Interviewer: The target is glutathione gamma-glutamylcysteinyltransferase from Cyanophyceae.

Target sequence: MKDFDNIQLAEFQQPIRCCNVTALAYAMTSLGFTATVDDIFYVTKLPIASVLDDGMTLAETYDTCVKYVENANLPLTVNLEYFDNPSMTMEKFTDIVEKAVVDANDIHILNFNTKIAHNNPNLEGGHFSLLADYNPSSQEIMIADTNPKRYTRFWKCPIDRMYKACVDKDSACDRSRGMIILQKASLN

Starting nanobody sequence: EVQLVESGGGLVQPGRSLTLSCAASGFSFENIASGWYRQAPGKQRELVAAILLDRTEYADSVKGRFTISRDNAKNSIYLQMNSLRPEDTALYYCAAVVFVDLLSGRYWGQGTQVTVSS

The predicted pose of the binder on its target:
Amino acid sequence: MKDFDNIQLAEFQQPIRCCNVTALAYAMTSLGFTATVDDIFYVTKLPIASVLDDGMTLAETYDTCVKYVENANLPLTVNLEYFDNPSMTMEKFTDIVEKAVVDANDIHILNFNTKIAHNNPNLEGGHFSLLADYNPSSQEIMIADTNPKRYTRFWKCPIDRMYKACVDKDSACDRSRGMIILQKASLN
Amino acid sequence: EVQLVESGGGLVQPGRSLTLSCAASGFSFENIASGWYRQAPGKQRELVAAILLDRTEYADSVKGRFTISRDNAKNSIYLQMNSLRPEDTALYYCAAVVFVDLLSGRYWGQGTQVTVSS
């Protein structure tokens, strides 16, 4: 995931509770379509109330991503995957991760429970960040985080812990969490 | 410690103006969502105006009459309320979304009363 070096350029535009919008901007930028958090708000007409009142669900973030891709006329497909889908097993997730991290045209934004993902009982709520890498020997994923004030920009998580963090039910919508997949067509 | 302190409320006649101020301590307004809410007697608290980065948004009922602004040097947000009406009578709250020790939450001031009557 070498294009994540551009994530540093967005640090000054990463408002609190905007981890989803920041993740969209980072995903677009890593695929070669430079975007800021402000671009996402402007192009999609996303209300500030979405941040100030309650934050956004995975479904609402997916809808925002689709609106941006359409309104900016980008050559990307956008898919949504919930982890409460019976076919989304731990084995399936591992296979997806292994394929995604070696494909520069395939960006996965993960939506997860922070308490579970970080194994930290003092954390609350959901978060959005990018899948950066996977080490099959240690069974750890690397996350490119959208919040530079938390930990390091990049952090490791056991893949089974991330799976559990995504299976976790989001009380805001009576569904699990999950991921948004952006794909650009490969050029031969 | 996170604190939000509103000021500037009072009793005014219809058609007059007021400016509300909200000073913050323990965090900076510069890169967060913040705004003004109001709660009239017997009604639910409603968002009046919001600010994030370069963007401002308003409830339809106040659009064109109220203006939100942010002064980063004074670490404050303001609500300029022009052409005030009796229906603007409410307790006005400053709010911001802030991280405290890796947790995010919406924080409120104590509120400042605005009363518009002849």
């Amino acid at each position: 995931m070498k294009d994540f070096d551009n994530i540093q350029l967005a640090e000054f535009q990463q408002p609190i509770r905007c981890c989803n919008v920041t993740a969209l901007a980072y995903a677009m930028t890593s695929l070669g379509f430079t975007a800021t958090v402000d671009d996402i708000f402007y192009v999609t007409k996303l209300p500030i109330a979405s941040v100030l009142d309650d934050g956004m669900t995975l479904a609402e973030t997916y809808d925002t991503c689709v609106k941006y891709v359409e309104n900016a006329n980008l050559p990307l497909t956008v898919n949504l995957e919930y982890f409460d889908n019976p076919s989304m097993t731990m084995e399936k997730f591992t296979d997806i991760v292994e394929k995604a991290v070696v494909d520069a045209n395939d960006i996965h934004i993960l939506n997860f429970n922070t308490k579970i993902a970080h194994n930290n009982p003092n954390l609350e709520g959901g978060h959005f960040s990018l899948l950066a890498d996977y080490n099959p020997s240690s069974q750890e994923i690397m996350i490119a985080d959208t919040n530079p004030k938390r930990y390091t920009r990049f952090w490791k998580c056991p893949i089974d812990r991330m799976y559990k963090a995504c299976v976790d039910k989001d009380s805001a919508c009576d569904r699990s969490r999950g991921m948004i997949i952006l794909q650009k067509a490969s050029l031969n | 410690e996170v604190q939000l302190v509103e000021s500037g409320g009072g009793l005014v006649q219809p058609g007059r103006s007021l400016t509300l101020s909200c000073a913050a301590s323990g965090f900076s307004f510069e890169n967060i969502a913040s705004g003004w809410y109001r709660q009239a007697p017997g009604k639910q608290r409603e968002l009046v105006a919001a600010i994030l980065l370069d963007r401002t948004e308003y409830a339809d009922s106040v659009k064109g009459r109220f203006t939100i602004s942010r002064d980063n040097a004074k670490n404050s947000i303001y609500l300029q309320m022009n052409s005030l009406r009796p229906e603007d009578t409410a307790l006005y709250y400053c709010a911001a979304v802030v991280f405290v020790d890796l947790l995010s939450g919406r924080y409120w001031g104590q509120g400042t009363q605005v009363t518009v009557s002849s």

Designer: Every structure and binding outcome here is a computational prediction, not an assay result.

Interviewer: Numbering each chain sequentially, the first round makes Ala33Met+Leu52Trp in the binder. Improvement or regression?

Designer: Neither; predicted binding is on par. In CDR1, Met33 keeps target Val51 and Leu52 and adds Cys18, Phe41 and Ile48. In CDR2, Trp52 adds target Asp38 to Pro15, Phe41 and Ile48. Some CDR3 contacts disappear, perhaps offsetting these gains. The starting design remains the parent.

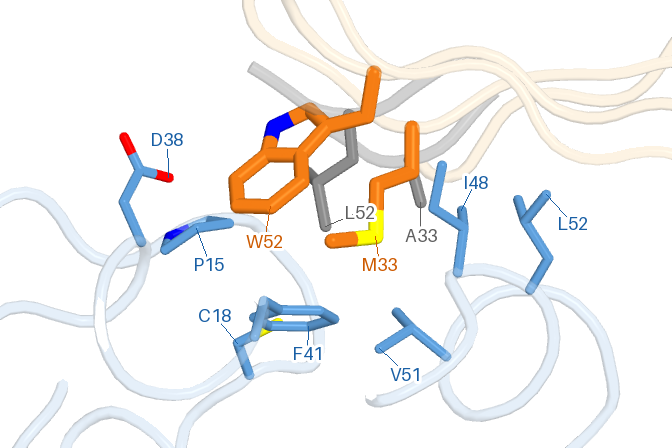
Ala33Met+Leu52Trp near target Phe41, Ile48 and Val51, with old side chains gray, new ones orange and target residues blue. Here and below, any dashes link polar atoms that lie close in one sampled model; the discussion ignores those that don't recur across predictions.

Interviewer: Does Arg55Phe+Ala95Met lose affinity?

Designer: No, predicted affinity is preserved. Phe55 in CDR2 extends from target Phe41 to Asp38 and Tyr42, and Met95 in CDR3 rests against target Leu52, which alanine only grazed. However, framework contacts with target Ala49 and Asp53 are lost. The parent stays.

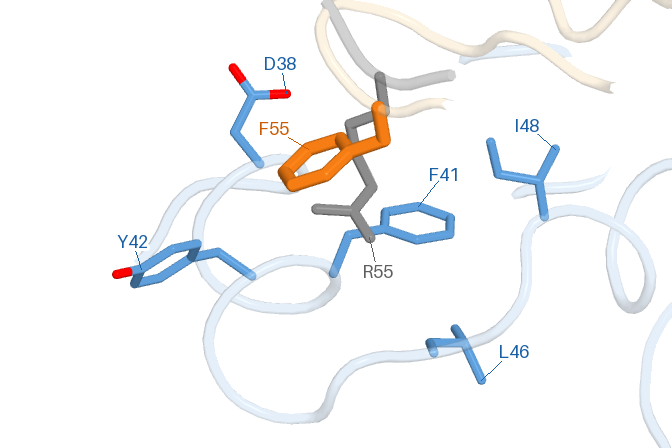
Arg55Phe beside target Asp38, Phe41 and Tyr42.

Interviewer: What is the expected effect of Arg55Val?

Designer: It is expected to enhance binding. Valine keeps target Phe41 and adds Asp38 and Ile48, while binder Leu53 also reaches Asp38. A compact, branched side chain seems to suit this largely hydrophobic patch. This becomes the parent.

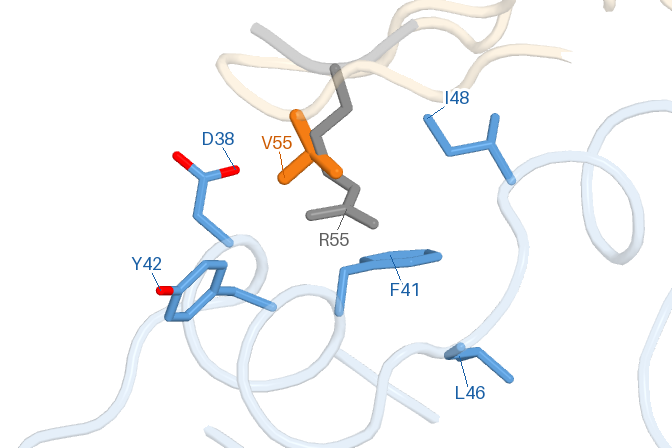
Arg55Val beside target Asp38, Phe41 and Ile48.

Interviewer: Is Val97Glu predicted to bind more strongly?

Designer: No, far more weakly. Val97 in CDR3 sits against target Ile16, Arg17 and Leu52, and the variant has no reliable bound arrangement. Burying a carboxylate there probably costs more than the nearby arginine can repay.

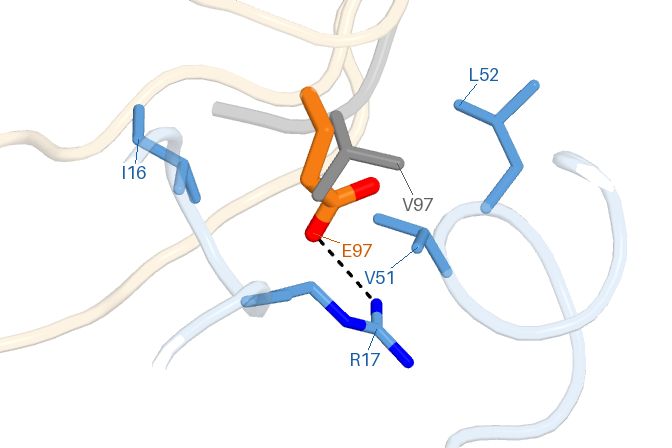
Val97Glu with target Ile16, Arg17 and Leu52.

Interviewer: Is Val98Met an improvement or a regression?

Designer: Neither; it is predicted to match the parent, which stays. Both side chains only brush target Ile16, so this CDR3 position seems to contribute little.

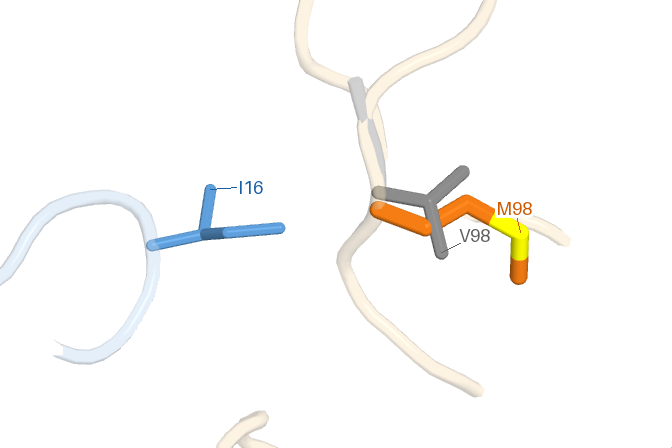
Val98Met near target Ile16.

Interviewer: Does Asp54Gln+Arg106Leu lose affinity?

Designer: No, it gains predicted affinity. Asp54 in CDR2 puts a negative charge beside target Asp38, whereas neutral Gln54 lies against that residue and hydrogen-bonds to it through its own backbone. In CDR3, Leu106 trades a salt bridge with target Asp53 for hydrophobic contact with target Leu52. Relieved repulsion and better packing could each contribute, and both mutations carry forward.

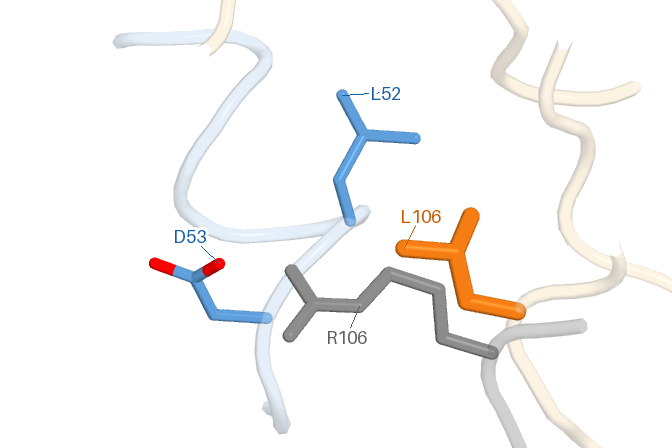
Arg106Leu beside target Leu52 and Asp53.

Interviewer: What should Glu57Leu+Ser104Gln do to binding?

Designer: They are expected to diminish it greatly. In the parent, Glu57 in CDR2 touches target Pro47 and Ile48 and hydrogen-bonds to the Ile48 backbone, while Ser104 in CDR3 bonds to target Arg17. The variant cannot be placed with confidence. Leucine's side chain cannot hydrogen-bond, which may matter, but either mutation could be responsible.

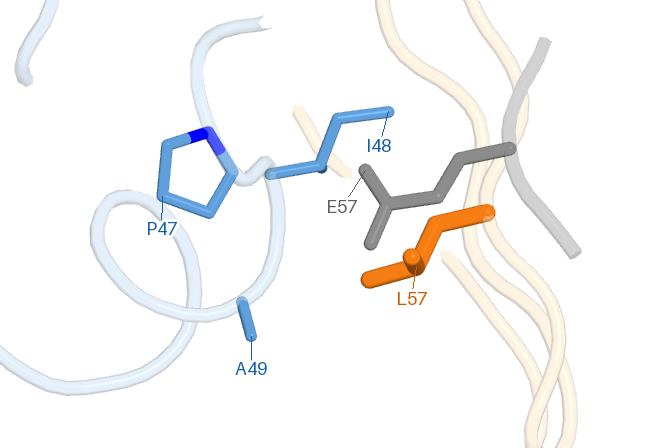
Glu57Leu with target Pro47, Ile48 and Ala49.

Interviewer: Is Ser34Gly+Leu53Trp predicted to bind more strongly?

Designer: No, much more weakly. Position 34 in CDR1 hardly meets target Leu52 either way. Trp53 keeps target Val37 and Asp38 and adds Gln13 and Pro15, but binder Gln54 loses its backbone bond to Asp38. Tryptophan may displace the loop, or glycine may loosen the fold.

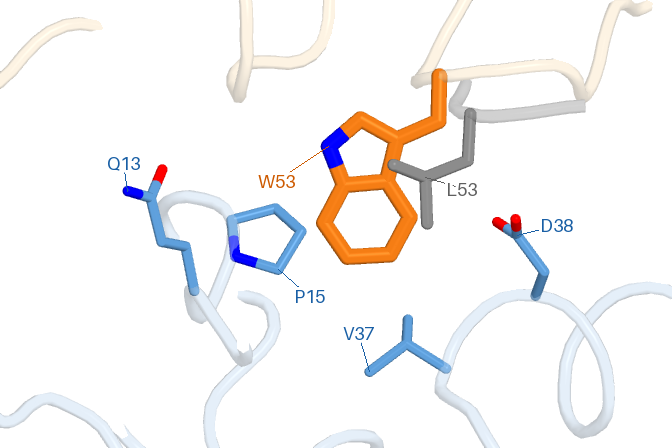
Leu53Trp among target Gln13, Pro15, Val37 and Asp38.

Interviewer: Is Val97Leu a step forward or back?

Designer: Neither; predicted binding is level, so valine stays. Leucine retains target Ile16 and Arg17 and exchanges Leu52 for Val51. Given the glutamate result, hydrophobic character seems more important here than exact shape.

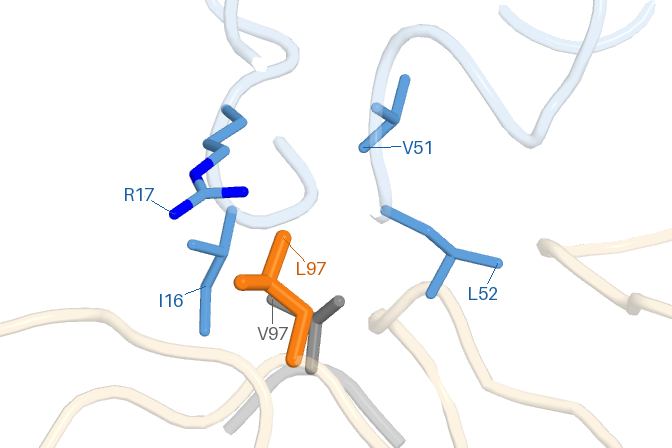
Val97Leu beside target Ile16, Arg17, Val51 and Leu52.

Interviewer: Does Ile32Phe cost affinity?

Designer: Yes, the predicted loss is large. Both residues contact target Ile16 from CDR1. Elsewhere, binder Leu47 leaves target Leu52, and Ser104 loses its backbone bond to target Arg17, though that bond also vanishes harmlessly with Val97Leu. The ring may fit poorly, but the contacts don't explain so large a drop.

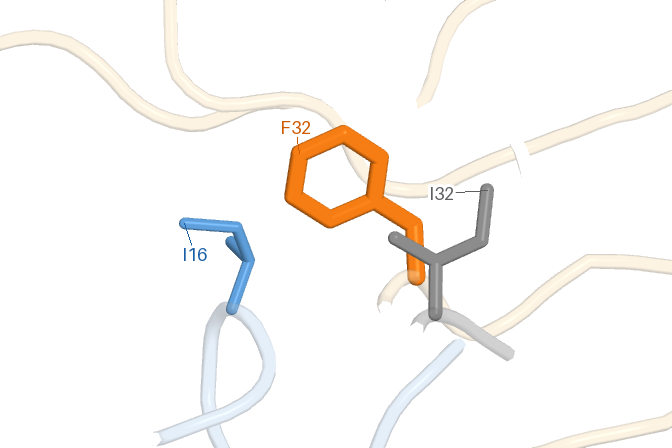
Ile32Phe against target Ile16.

Interviewer: What is the expected effect of Leu52Ala+Leu53Gly?

Designer: Binding is expected to fall sharply. Together these binder leucines cover target Pro15, Val37, Asp38, Phe41 and Ile48, and without them no convincing complex emerges. Trimming both probably removes much of CDR2's hydrophobic grip.

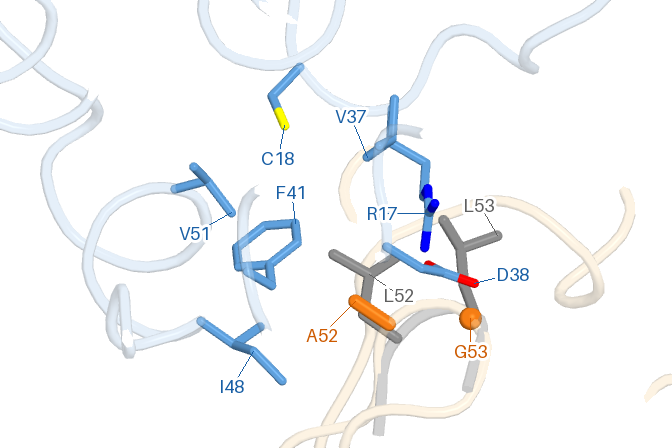
Leu52Ala+Leu53Gly with target Val37, Asp38, Phe41 and Ile48.

Interviewer: Is Val55Arg+Glu57Ile predicted to bind more tightly?

Designer: No, far more weakly. The parent's Val55 and Glu57 both touch target Ile48, and the variant has no dependable binding geometry. It undoes the favorable valine mutation and removes the side chain that bonds to the Ile48 backbone, so both changes may hurt.

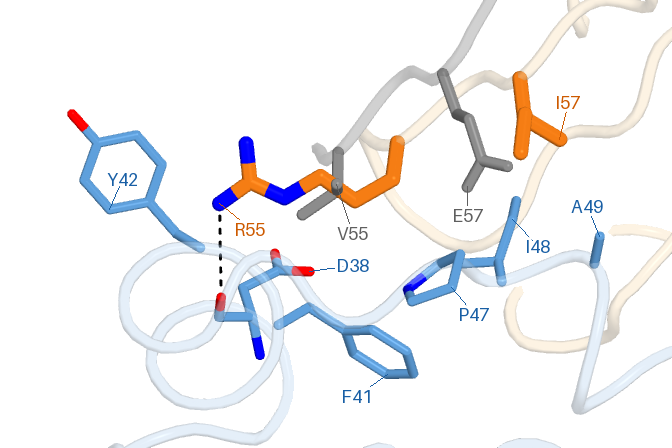
Val55Arg+Glu57Ile with target Asp38, Phe41, Pro47 and Ile48.

Interviewer: Is Gln54Gly+Val55Arg an improvement or a regression?

Designer: A predicted regression. Gly54 gives up glutamine's hold on target Asp38. Arg55 forms a salt bridge with Asp38 but loses target Ile48, and binder Leu53 slips off Asp38. The new charge pair apparently fails to make up for the lost packing.

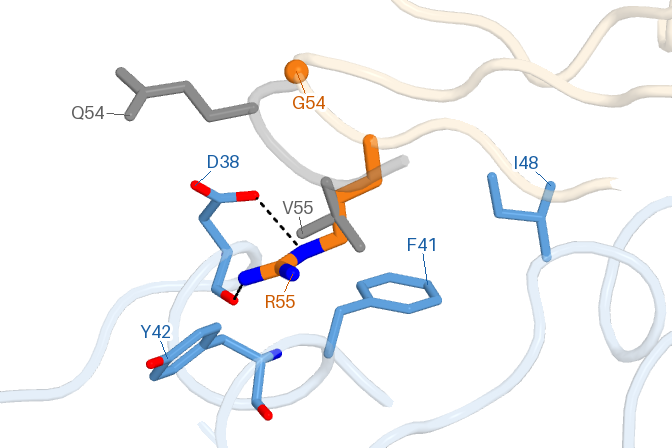
Gln54Gly+Val55Arg near target Asp38, Phe41, Tyr42 and Ile48.

Interviewer: Does the binder lose affinity with Leu52Val?

Designer: Yes, predicted affinity falls. Valine still meets target Pro15, Phe41 and Ile48, but binder Ala33 loses target Val51. The shorter side chain probably fills this hydrophobic site less completely.

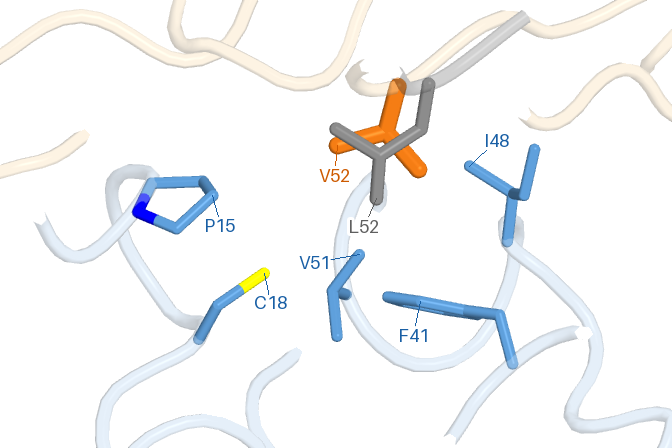
Leu52Val among target Pro15, Phe41, Ile48 and Val51.

Interviewer: What effect is expected from Asn31Asp+Leu52Asn?

Designer: Greatly diminished binding is expected. Asn31 in CDR1 only skims target Gln13, Pro15 and Ile16, whereas binder Leu52 occupies the hydrophobic site. The variant finds no trustworthy pose. A polar amide against target Phe41 and Ile48 is the likelier cause, though the added charge could contribute.

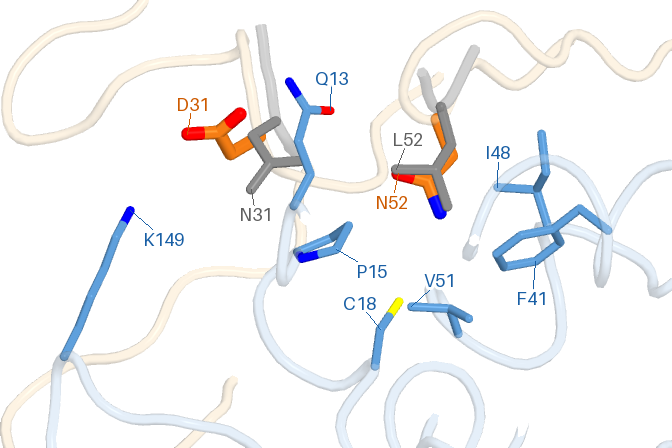
Asn31Asp+Leu52Asn with target Gln13, Pro15, Phe41 and Ile48.

Interviewer: Is Ile32Phe+Gln54Arg predicted to bind more strongly?

Designer: No, much more weakly. Arg54 replaces the backbone bond to target Asp38 with a salt bridge, and Phe32 still touches target Ile16. Ile32Phe alone already causes a large predicted loss, so this says little about arginine except that it offers no rescue.

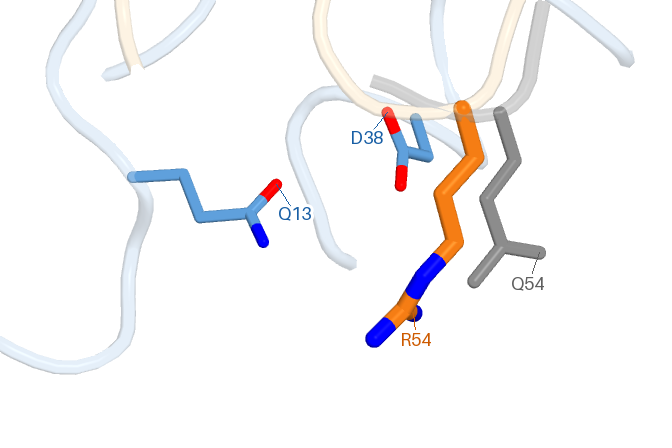
Gln54Arg near target Gln13 and Asp38.

Interviewer: Does Ile32Tyr+Glu57Ile improve on the parent or fall behind?

Designer: It falls far behind in predicted binding. The parent's residues contact target Ile16, Pro47 and Ile48, but the variant's placement is too uncertain to compare. An aromatic at 32 and a hydrophobic residue at 57 each echo earlier losses, and their shares cannot be separated.

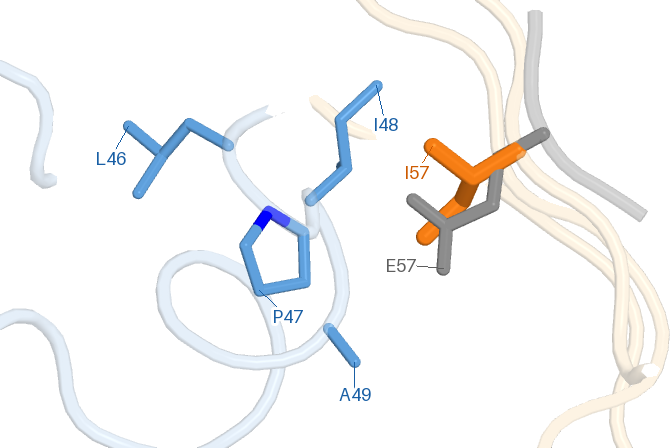
Glu57Ile with target Pro47, Ile48 and Ala49.

Interviewer: Does Phe99Glu+Ser104Asp lose affinity?

Designer: No, predicted affinity rises. In CDR3, Glu99 keeps phenylalanine's contact with target Ile16 and adds a salt bridge to Arg150. Asp104 turns serine's hydrogen bonding with target Arg17 into a salt bridge and also touches Ile16. Binder Leu102 now meets target Arg150 too. Matching these positive loop residues with acids probably explains the gain, though neither mutation is isolated. Both are kept.

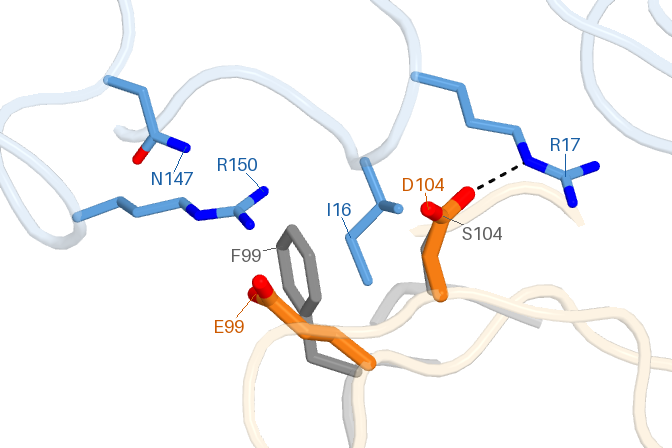
Phe99Glu+Ser104Asp beside target Ile16, Arg17 and Arg150.

Interviewer: Which design ranks highest overall?

Designer: The one carrying Asp54Gln+Arg55Val+Phe99Glu+Ser104Asp+Arg106Leu. It is predicted to bind far better than the start, with a confidently modelled interface.

Its sequence: EVQLVESGGGLVQPGRSLTLSCAASGFSFENIASGWYRQAPGKQRELVAAILLQVTEYADSVKGRFTISRDNAKNSIYLQMNSLRPEDTALYYCAAVVEVDLLDGLYWGQGTQVTVSS

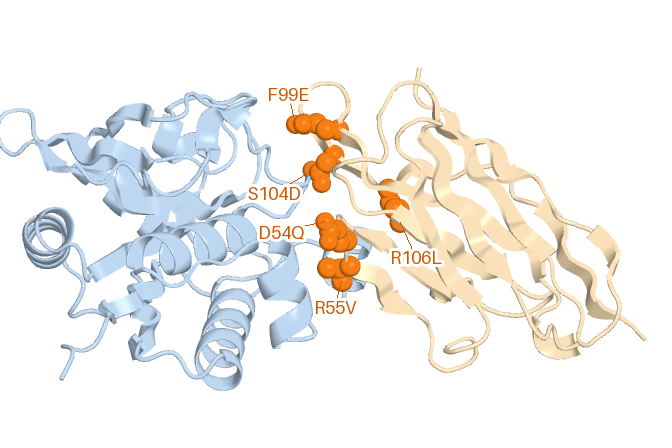
The whole final complex, with the target pale blue, the binder pale orange and side chains that differ from the start as orange spheres.

Interviewer: What does this target want from a binder?

Designer: The predictions favor a well-fitted aliphatic core. Binder Leu52 and Val55 cover target Phe41 and Ile48, with Leu53 alongside on target Val37 and Asp38. Against target Ile16, they favor isoleucine at binder position 32 and valine or leucine at 97.

Around that core, they favor neutral Gln54 beside target Asp38, Leu106 on target Leu52, Glu57 bonded to the target's Ile48 backbone, and acids at 99 and 104 facing target Arg150 and Arg17. These preferences come from paired mutations, as does the one for Leu53, so each is less certain individually.

In the binder, the predictions argue against an aromatic at 32, an acid at 97, a smaller or polar residue at 52, and hydrophobic replacements at 57. Added bulk or a new salt bridge does not guarantee a predicted gain, and seems worthwhile only where the existing packing survives.